# Fitting an antibody Fv to a DUF4325 domain

An aspartate on a short helix marks this site on a DUF4325 domain-containing protein from Bacteroidota, and side chains from both antibody chains converge on it. Every structure and binding outcome here is computed, with no experimental measurement behind it.

Target sequence: MERIKIALTPDHRGTNSTTFTGRTEGEAVRKTLDLSSKDNDNNKYEITIPPQTTSFNPSFYLGLFFDSIKKLRGLDAFKEKYSIVFLDTNSTIKNVLQKNIEECERKANNEYLGKTGINILL

Starting Fv: VH: QVQLVQSGAEVKKPGASVKVSCKAFGYTFTNYFMHWVRQAPGQGLEWVGWIFPGNGNTNYAQKFQGRVTMTRDTSISTAYMELSRLRSDDTAVYYCARYDANLRAYDIWGQGTMVTVSS VL: DIQMTQSPSSVSASVGDRVTIACRASESIYDYLNWYQQRPGKAPQLLIYAADKLHSGVPSRFSGSGSGTDFTLTINSLQPEDFATYYCQQSLWLPRTFGGGTKLEIK

Folding the sequences together gives this model.
């Protein structure tokens, strides 16, 4: 099944023109994109990060996606439904953004496991 | 029916302030960014800024920074734009427009509010 | 700021004609390009979003194409209600910027 595109835009970077940050900012974007409805459908989505983005902060990620992670019952199921793609980003900035997303994922998974009472014994 | 209804025309002197209202009907006001766009007589369209009614966050075009304030009252589904220290080149029709993030576009516009600044 | 340049600034055409309107962005905006129609004395209305996607309720005689910096709005078989001003608008960058408009007049 082909993924449906969801685009983030500079509007979604709050007052910072190059950085996605802020939990309330992420929650605002979640509402305007209507992710709650998308969580319940049978579609798969591709979330595009606009060019000239230099940082993607865990607080924004949690505001945007944590309720989806909870609804889909874990990070793995969430990532199966939603993928993140970087628009026209050179390899250096892309590596930074990929590391940002990995940190976001670690924090989201830790918060999810803490809220569900699941302990990681590894 | 989804619509945006704006306050009536205003005539102001230079140096005064104007506050334009935009009332939303038929949709969840707090779920959509609201943008403001103006159009001087016989001219094109110019972006002024946006507010997100759900949390009150704003972003203003640099040329209006320090002169524009956007607010909202969620209890009556109404957004406001106030422009201070008016000058003759602020004469324009001011539109509110609903931003649909999935379209990345303005899918609903208010009817416009003419603001005339004359000495 | 991204400059949006429309051409022509006006065009005279007859009912039934095919008209194309060009829009150029000063930098790549990918597919973040919208088209609006504005009738005299009215607010703009969305026609095309994401460069080539028809907004709900817009007749199929309207179409958009392009990506990057060069975009085109095409109106096939003009109808009387199509005589208006058309604006392109980029939705990638802040401030949002619009083309200067193209006035479509009846010949």
């Amino acid at each position: 099944m082909e993924r449906i595109k969801i685009a983030l835009t500079p509007d979604h970077r709050g007052t910072n023109s190059t950085t996605f940050t802020g939990r309330t900012e992420g929650e605002a974007v979640r509402k305007t994109l209507d992710l709650s409805s998308k969580d319940n459908d049978n579609n798969k989505y591709e979330i595009t990060i606009p060019p000239q983005t230099t940082s993607f902060n865990p607080s924004f990620y949690l505001g945007l996606f944590f309720d989806s992670i909870k609804k889909l019952r874990g990070l793995d199921a969430f990532k199966e439904k939603y993928s993140i793609v970087f628009l026209d980003t050179n390899s250096t900035i892309k590596n930074v953004l990929q590391k940002n997303i990995e940190e976001c994922e670690r924090k989201a998974n830790n918060e999810y496991l803490g809220k569900t009472g699941i302990n990681i014994l590894l | 029916q989804v619509q945006l209804v704006q306050s009536g025309a205003e005539v102001k002197k230079p140096g005064a302030s104007v506050k334009v209202s935009c009332k939303a009907f038929g949709y969840t006001f707090t779920n959509y960014f609201m943008h403001w766009v103006r159009q001087a007589p016989g001219q094109g369209l110019e972006w002024v800024g946006w507010i997100f009614p759900g949390n009150g966050n704003t972003n203003y075009a640099q040329k209006f920074q320090g002169r524009v304030t956007m607010t909202r009252d969620t209890s009556i589904s109404t957004a406001y734009m106030e422009l201070s220290r008016l000058r003759s080149d602020d004469t324009a029709v001011y539109y509110c427009a609903r931003y649909d993030a999935n379209l990345r576009a303005y899918d609903i516009w208010g009817q416009g509010t003419m603001v005339t600044v004359s000495s | 700021d991204i400059q949006m340049t429309q051409s022509p600034s006006s065009v005279s055409a007859s009912v039934g004609d095919r008209v194309t309107i060009a829009c150029r962005a000063s930098e790549s905006i990918y597919d973040y390009l919208n088209w609006y129609q504005q009738r005299p004395g009215k607010a703009p209305q969305l026609l095309i979003y994401a460069a080539d996607k028809l907004h709900s309720g817009v007749p199929s005689r309207f179409s958009g194409s392009g990506s990057g910096t060069d975009f085109t709005l095409t109106i096939n078989s003009l109808q009387p209600e199509d005589f208006a001003t058309y604006y392109c608008q980029q939705s990638l960058w802040l401030p949002r910027t619009f083309g200067g408009g193209t006035k479509l007049e009846i010949k």

Numbering is sequential along each chain. Binder residues carry VH or VL, and all others belong to the target.

The aspartate is Asp11. The heavy chain also meets a helical stretch bearing Glu25, Ala28, Thr32 and Leu33, with Lys38 nearby, while the light chain covers the loops around Pro51 and Leu87. Each round mutates the parent, meaning the best design so far.

## The heavy-chain loops and the target helices

In the starting Fv, VH Phe33 rests against His12 and Thr32, and VH Arg104 lies on Ala7 and Thr9. What does VH Phe33→Tyr + VH Arg104→Val do to binding?

It greatly enhances predicted binding, and this variant becomes the parent. VH Tyr33 keeps the same partners, while VH Val104 only grazes Ala7 and Thr9. Hydrogen bonds appear from the VH Asn31 backbone to Thr32, VH Trp50 to Asp11 and VL Tyr32 to Thr48, though VH Ala101 leaves Leu33. Removing a long, charged side chain may let the loops settle, but neither mutation is tested alone.

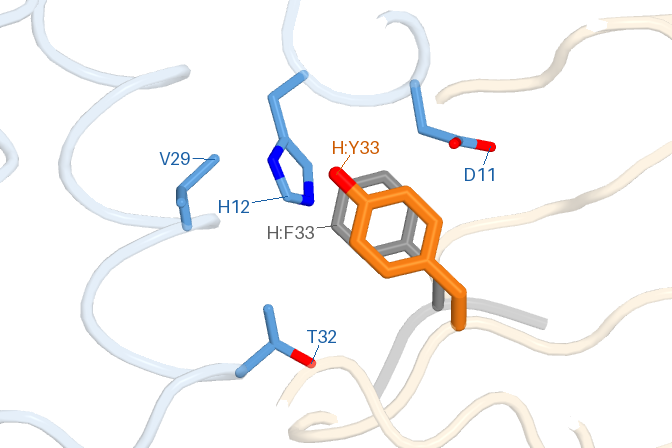
VH Phe33→Tyr beside target Asp11, His12, Val29 and Thr32, with the old side chain gray, the new one orange and target residues blue. These views use one predicted model apiece and draw its polar contacts as dashes; only those that persist from model to model count as bonds in the text.

VH Thr30 brushes Lys31, and VL Asp31 forms a salt bridge with Lys5. VH Asn102 sits against Leu33, hydrogen bonding to its backbone and to Lys38. Would VH Thr30→Ile + VH Asn102→His + VL Asp31→His outcompete the parent?

No, it is predicted to lose badly. The variant cannot be placed reliably on the target, so its contacts are unknown. Disturbing the asparagine's hydrogen bonds or the salt bridge could each be costly.

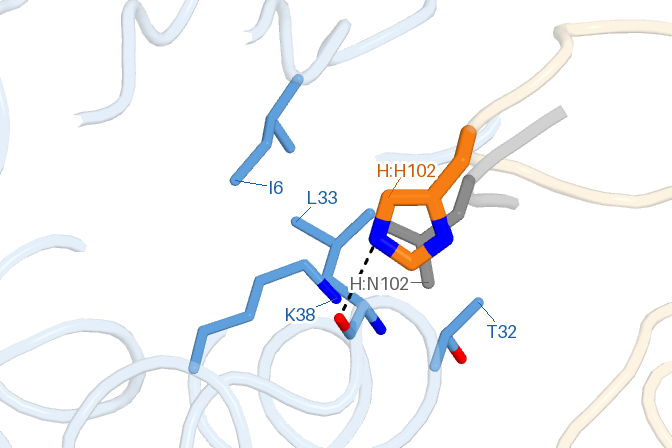
VH Asn102→His near target Ile6, Thr32, Leu33 and Lys38.

VH Thr58 lightly touches Thr15, VH Asn102 holds Leu33 and Lys38, and VL Leu94 lies against Pro10 and Asp11. Is VH Thr58→Val + VH Asn102→Ser + VL Leu94→Met a stronger or weaker binder than the parent?

Much weaker, by prediction, and no dependable arrangement of the complex emerges. Serine may be too short to reproduce the amide's bonds, although the other mutations could share the blame.

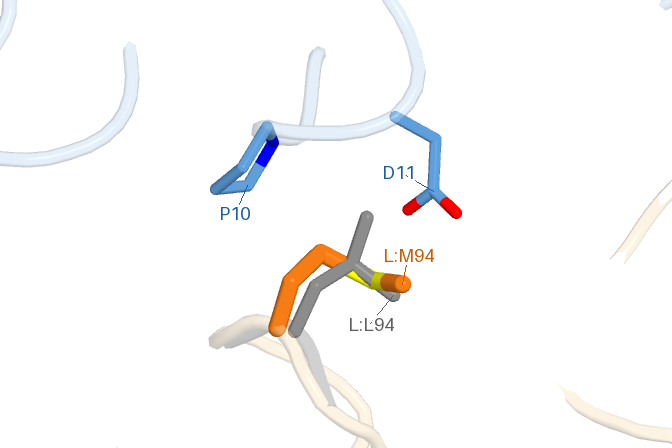
VL Leu94→Met laid onto the parent's pose, beside target Pro10 and Asp11.

## The Leu87 loop and Asp11

VL Tyr30 hydrogen bonds to the backbone of Leu87. Is the binder improved by VL Tyr30→Met?

It appears not; computed binding worsens sharply. Methionine nestles against Pro51 and Leu87, while VH Asn57 gains a hydrogen bond to Glu25 and VH Val104 settles on Thr9. Flexible, nonpolar packing seems a poor substitute for a rigid ring whose hydroxyl can reach the backbone.

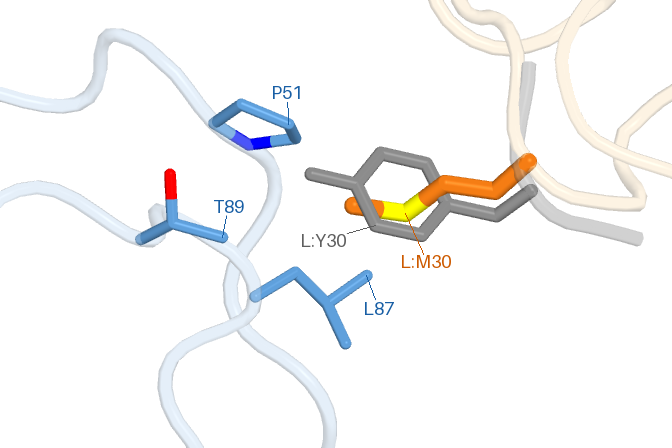
VL Tyr30→Met among target Pro51, Leu87 and Thr89.

In the parent, VH His35 makes only glancing contact with Asp11. What does VH His35→Lys do to binding?

It impairs modelled binding. Lysine forms a salt bridge with Asp11 and VH Ala101 regains Leu33, but VH Trp50 loses its hydrogen bond to the aspartate. Because VL Arg96 already pairs with Asp11, another positive charge may not repay the cost of shedding its water.

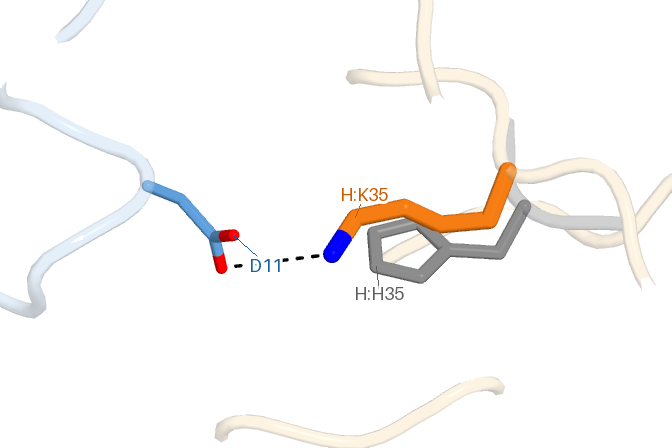
VH His35→Lys next to target Asp11.

## Around Thr32 and Leu33

VH Tyr33 covers His12 and Thr32, VH Asn102 bonds to Leu33 and Lys38, and VL Leu94 meets Pro10 and Asp11. Would VH Tyr33→Gln + VH Asn102→Tyr + VL Leu94→Lys outcompete the parent?

No, it is expected to lose by a wide margin, and its position on the target is uncertain. The round removes a packing ring, swaps a small amide for a bulky group and puts charge in place of leucine. Any of these might be responsible.

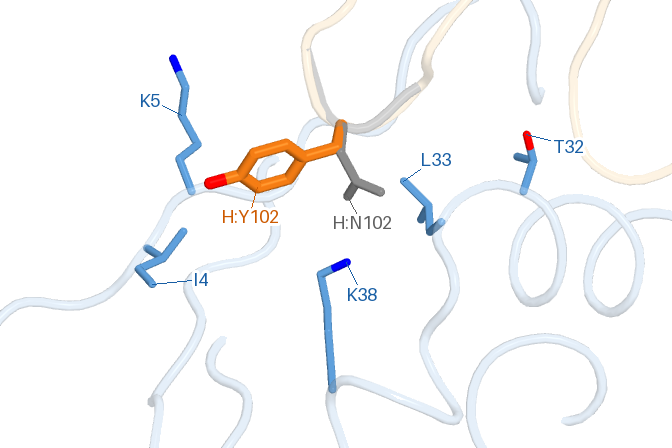
VH Asn102→Tyr laid onto the parent's pose, near target Ile4, Lys5, Thr32, Leu33 and Lys38.

The methyl group of VH Ala101 tucks against Thr32. Is VH Ala101→His a stronger or weaker binder than the parent?

Far weaker in the prediction, with no trustworthy binding geometry. Since this mutation stands alone, the position itself matters, probably because there is little room for a ring against the helix.

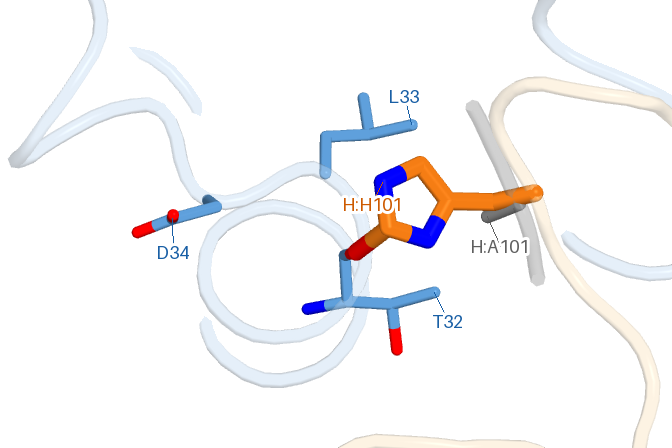
VH Ala101→His beside target Thr32, Leu33 and Asp34.

VH Asn102 engages Leu33 and Lys38, and VL Tyr30 bonds to the Leu87 backbone. VL Tyr32 lies on Ala7 and Leu87 and hydrogen bonds to Thr48. Is the binder improved by VH Asn102→Ser + VL Tyr30→Asn + VL Tyr32→Phe?

It appears not; predicted binding falls steeply, and no convincing complex results. Shortening or removing hydrogen-bonding groups on both chains may loosen separate parts of the interface at once, but their individual costs cannot be separated.

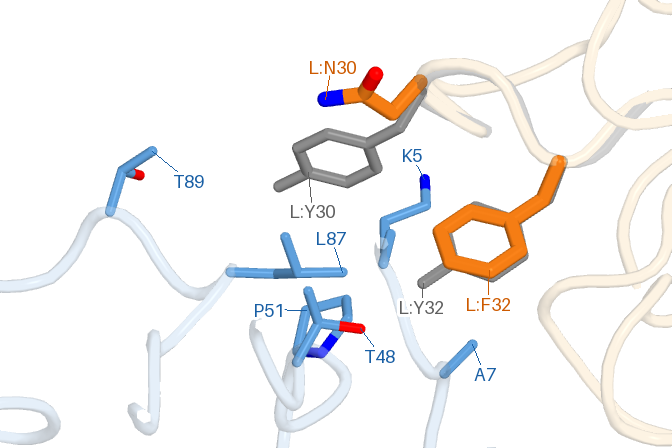
VL Tyr32→Phe and VL Tyr30→Asn laid onto the parent's pose, near target Ala7, Thr48, Pro51 and Leu87.

VH Ala101 offers Thr32 only a small nonpolar contact. What does VH Ala101→Asn do to binding?

It severely impairs computed binding. Asparagine hydrogen bonds to His12 and Thr32 and presses on Thr32 and Leu33, while the VH Asn31 backbone loses its bond to Thr32. Together with the histidine result, this suggests a tight space where extra contacts do not compensate for extra bulk.

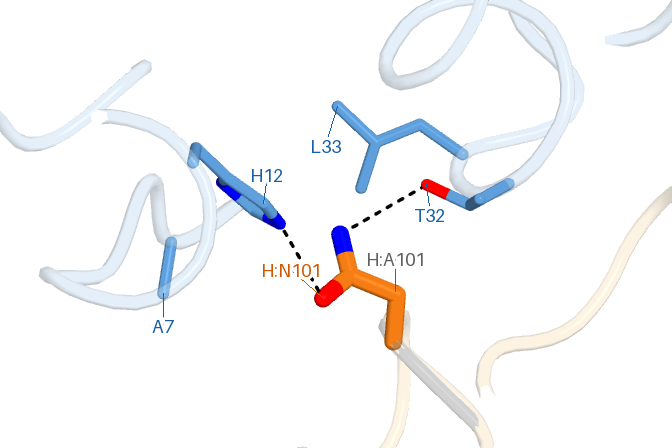
VH Ala101→Asn among target Ala7, His12, Thr32 and Leu33.

VH Thr30 just reaches Lys31. Would VH Thr30→Asp outcompete the parent?

Plausibly not; they look evenly matched in the prediction, and the parent stays. The aspartate finds no lasting partner, although VH Ala101 picks up Leu33. This rim position probably faces mostly solvent, where a charge makes little difference.

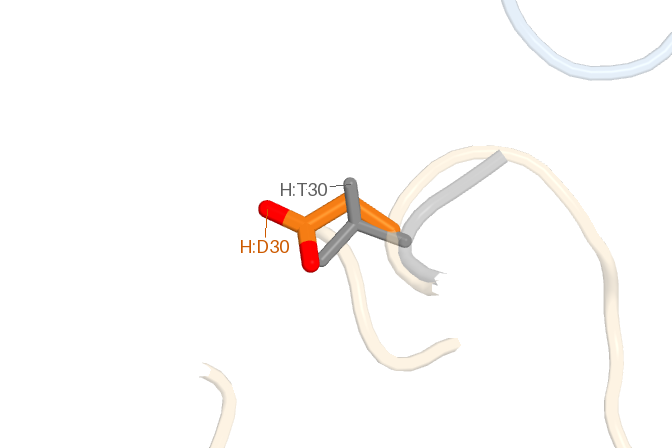
VH Thr30→Asp, with no target residue close enough to be drawn.

## The CDR-H2 face

VH Phe52 leans on Ala28, VH Asn57 has no stable partner, and VL Tyr32 contacts Ala7 and Leu87 while bonding to Thr48. Is VH Phe52→Trp + VH Asn57→Lys + VL Tyr32→Phe a stronger or weaker binder than the parent?

Stronger, as modelled, and all three mutations carry forward. VH Trp52 spans Ala28 and Thr32, and VH Lys57 just reaches Glu25. VL Phe32 keeps the ring's packing without the Thr48 bond, and VL Tyr30 now also rests on Leu87. Broader packing or a positive charge near the glutamate may help, though no mutation can be credited alone. The lost hydroxyl seems dispensable in this combination.

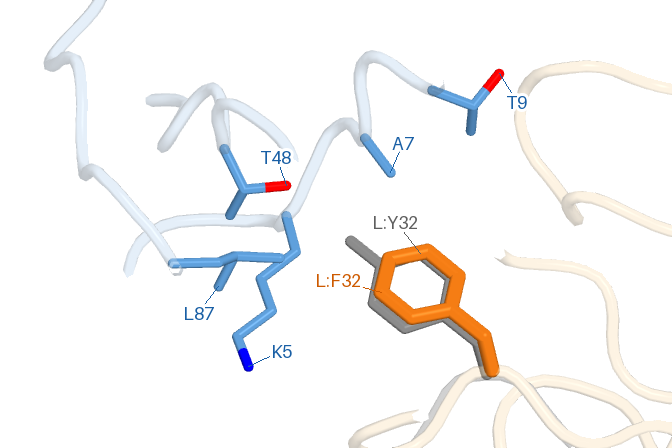
VL Tyr32→Phe near target Lys5, Ala7, Thr9, Thr48 and Leu87.

VH Trp50 lies against Asp11 and hydrogen bonds to it. Is the binder improved by VH Trp50→His?

It appears not; predicted binding worsens. Histidine keeps both kinds of contact, and hydrogen bonds form from VH Tyr33 to the Asp11 backbone, VH His35 to Asp11 and VH Tyr99 to Thr9. However, VH Tyr33 comes away from Thr32. The larger indole may support the surrounding packing in a way that added polar bonds cannot replace.

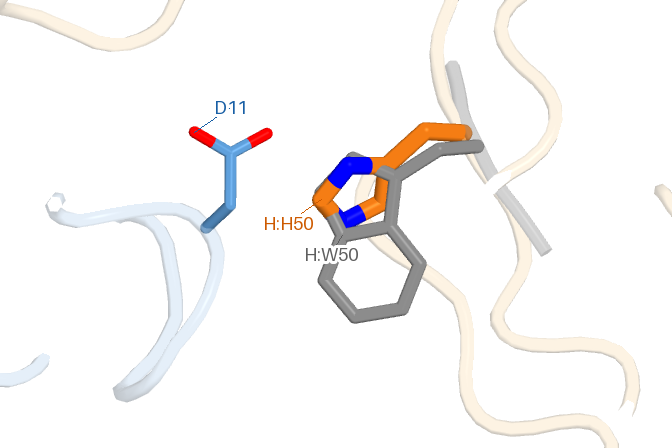
VH Trp50→His next to target Asp11.

VH Trp52 covers Ala28 and Thr32, a helical turn apart. What does VH Trp52→Leu do to binding?

It enhances predicted binding, and the variant becomes the parent. Leucine keeps only Thr32, while VH Asn31 loses its packing against Lys31 and its backbone bond to Thr32. These losses do not explain the gain; a compact hydrophobic side chain may simply fit the helix more easily.

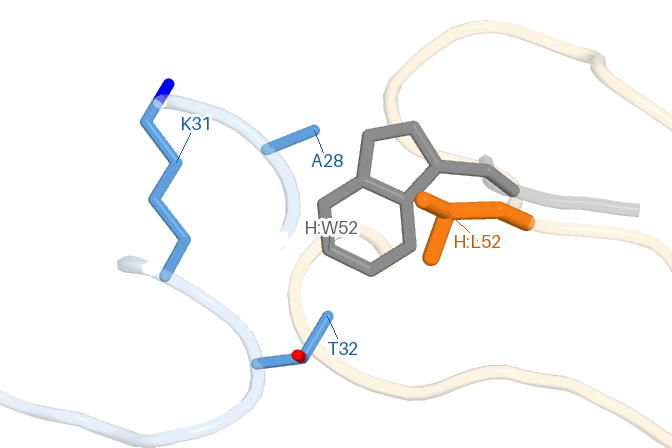
VH Trp52→Leu beside target Ala28, Lys31 and Thr32.

## Lys38 and the light-chain contacts

VH Asn102 still rests on Leu33 and hydrogen bonds to its backbone and to Lys38. Would VH Asn102→Asp outcompete the parent?

No, it is predicted to lose heavily. Aspartate makes a salt bridge with Lys38 but gives up Leu33. The side chains are nearly the same size, yet only asparagine can donate a hydrogen bond to a backbone carbonyl. That ability probably matters more here than pairing charges.

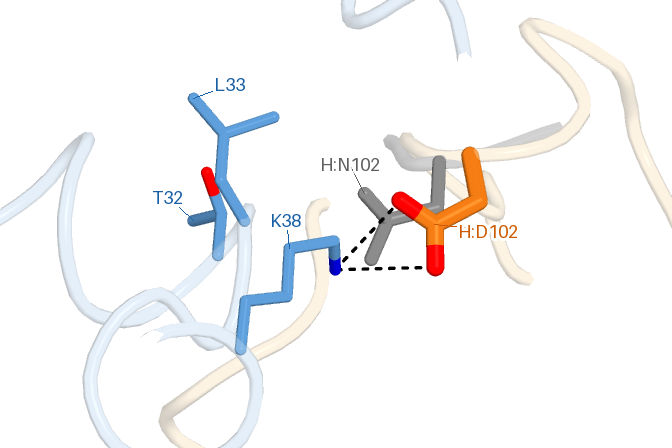
VH Asn102→Asp near target Thr32, Leu33 and Lys38.

VH Leu52 touches Thr32, while VL Tyr30 lies on Pro51 and Leu87 and bonds to the latter's backbone. Is VH Leu52→Asp + VL Tyr30→His a stronger or weaker binder than the parent?

Much weaker, as computed. The Fv shifts on the target, VH Asp52 only skims Ala28, and VL Trp93 loses Pro10. VL His30 meets Leu87 and Asp88, and its hydrogen bond goes to Asp88. Losing the backbone bond echoes the methionine result, but an acid in place of leucine could hurt too.

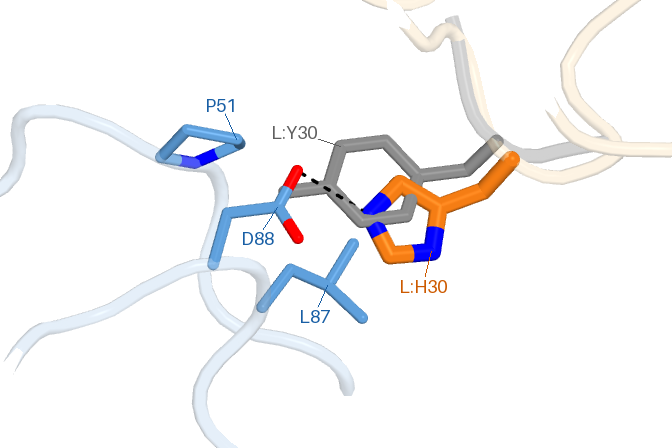
VL Tyr30→His among target Pro51, Leu87 and Asp88.

VH Leu52 sits on Thr32, VH Asn102 links Leu33 and Lys38, and VL Trp93 spreads over Pro10, Pro51 and Gln52. Is the binder improved by VH Leu52→Tyr + VH Asn102→Phe + VL Trp93→Met?

It appears not; modelled binding worsens. VH Tyr52 moves to Ala28, and VH Phe102 trades hydrogen bonds for packing against Ile4, Ile6 and Lys38. VL Met93 keeps Pro10 and Gln52, but both it and VL Tyr30 lose Pro51. Hydrogen bonds appear from VH His35 to Asp11, and from the backbones of VH Asn31 and VH Thr58 to Thr32 and Thr15, respectively. These gains apparently fail to offset the losses at Leu33 and Pro51.

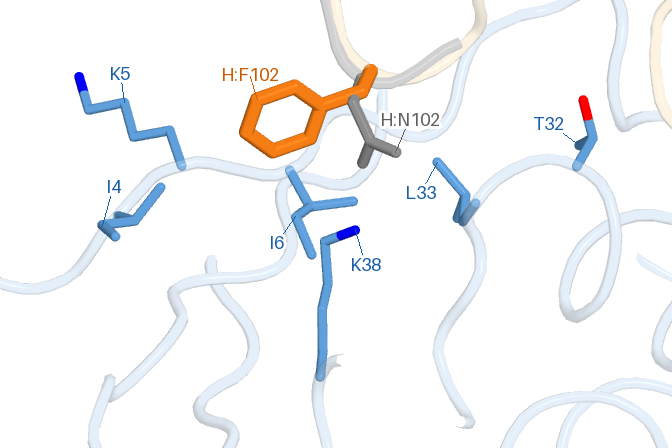
VH Asn102→Phe near target Ile4, Ile6, Leu33 and Lys38.

## The whole interface

The best design overall carries VH Phe33→Tyr + VH Phe52→Leu + VH Asn57→Lys + VH Arg104→Val + VL Tyr32→Phe. It is predicted to bind far better than the starting Fv, with a confidently modelled interface.

Final Fv: VH: QVQLVQSGAEVKKPGASVKVSCKAFGYTFTNYYMHWVRQAPGQGLEWVGWILPGNGKTNYAQKFQGRVTMTRDTSISTAYMELSRLRSDDTAVYYCARYDANLVAYDIWGQGTMVTVSS VL: DIQMTQSPSSVSASVGDRVTIACRASESIYDFLNWYQQRPGKAPQLLIYAADKLHSGVPSRFSGSGSGTDFTLTINSLQPEDFATYYCQQSLWLPRTFGGGTKLEIK

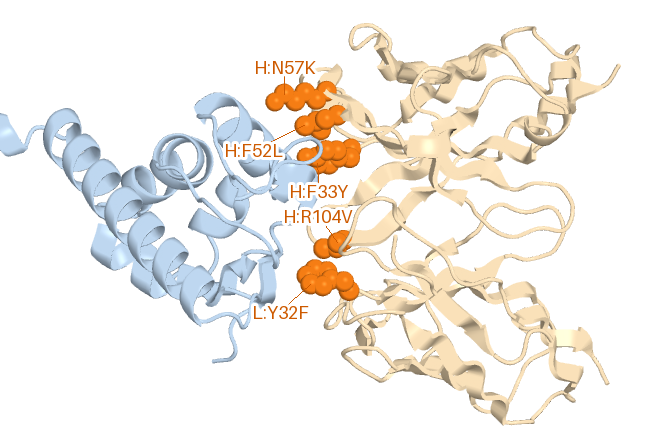
The final complex, with the target pale blue, the binder pale orange and side chains that differ from the start as orange spheres.

Around Asp11, the predictions favor the large hydrogen-bonding ring of VH Trp50, alongside a salt bridge from VL Arg96 and packing from VL Leu94. Against Thr32 and Leu33, they favor tiny VH Ala101, compact hydrophobic VH Leu52 and the neutral amide of VH Asn102, which also reaches Lys38. VH Tyr33 covers His12 and Thr32, and VH Lys57 forms a salt bridge with Glu25, though these two, like VH Val104, are supported only in combinations.

Across the target's loops, the favored side chains are mostly aromatic. VL Tyr30 reaches the Leu87 backbone, VL Phe32 lies on Ala7 and Leu87, and VL Trp93 joins VL Leu92 on Pro51.

The predictions argue against enlarging VH Ala101, making VH Asn102 acidic, replacing VH His35 with lysine, or giving up the rings of VH Trp50 and VL Tyr30. Several such variants gain contacts and still fare worse, so a close fit and preserved bonds to the target's backbone look like better guides than added contacts.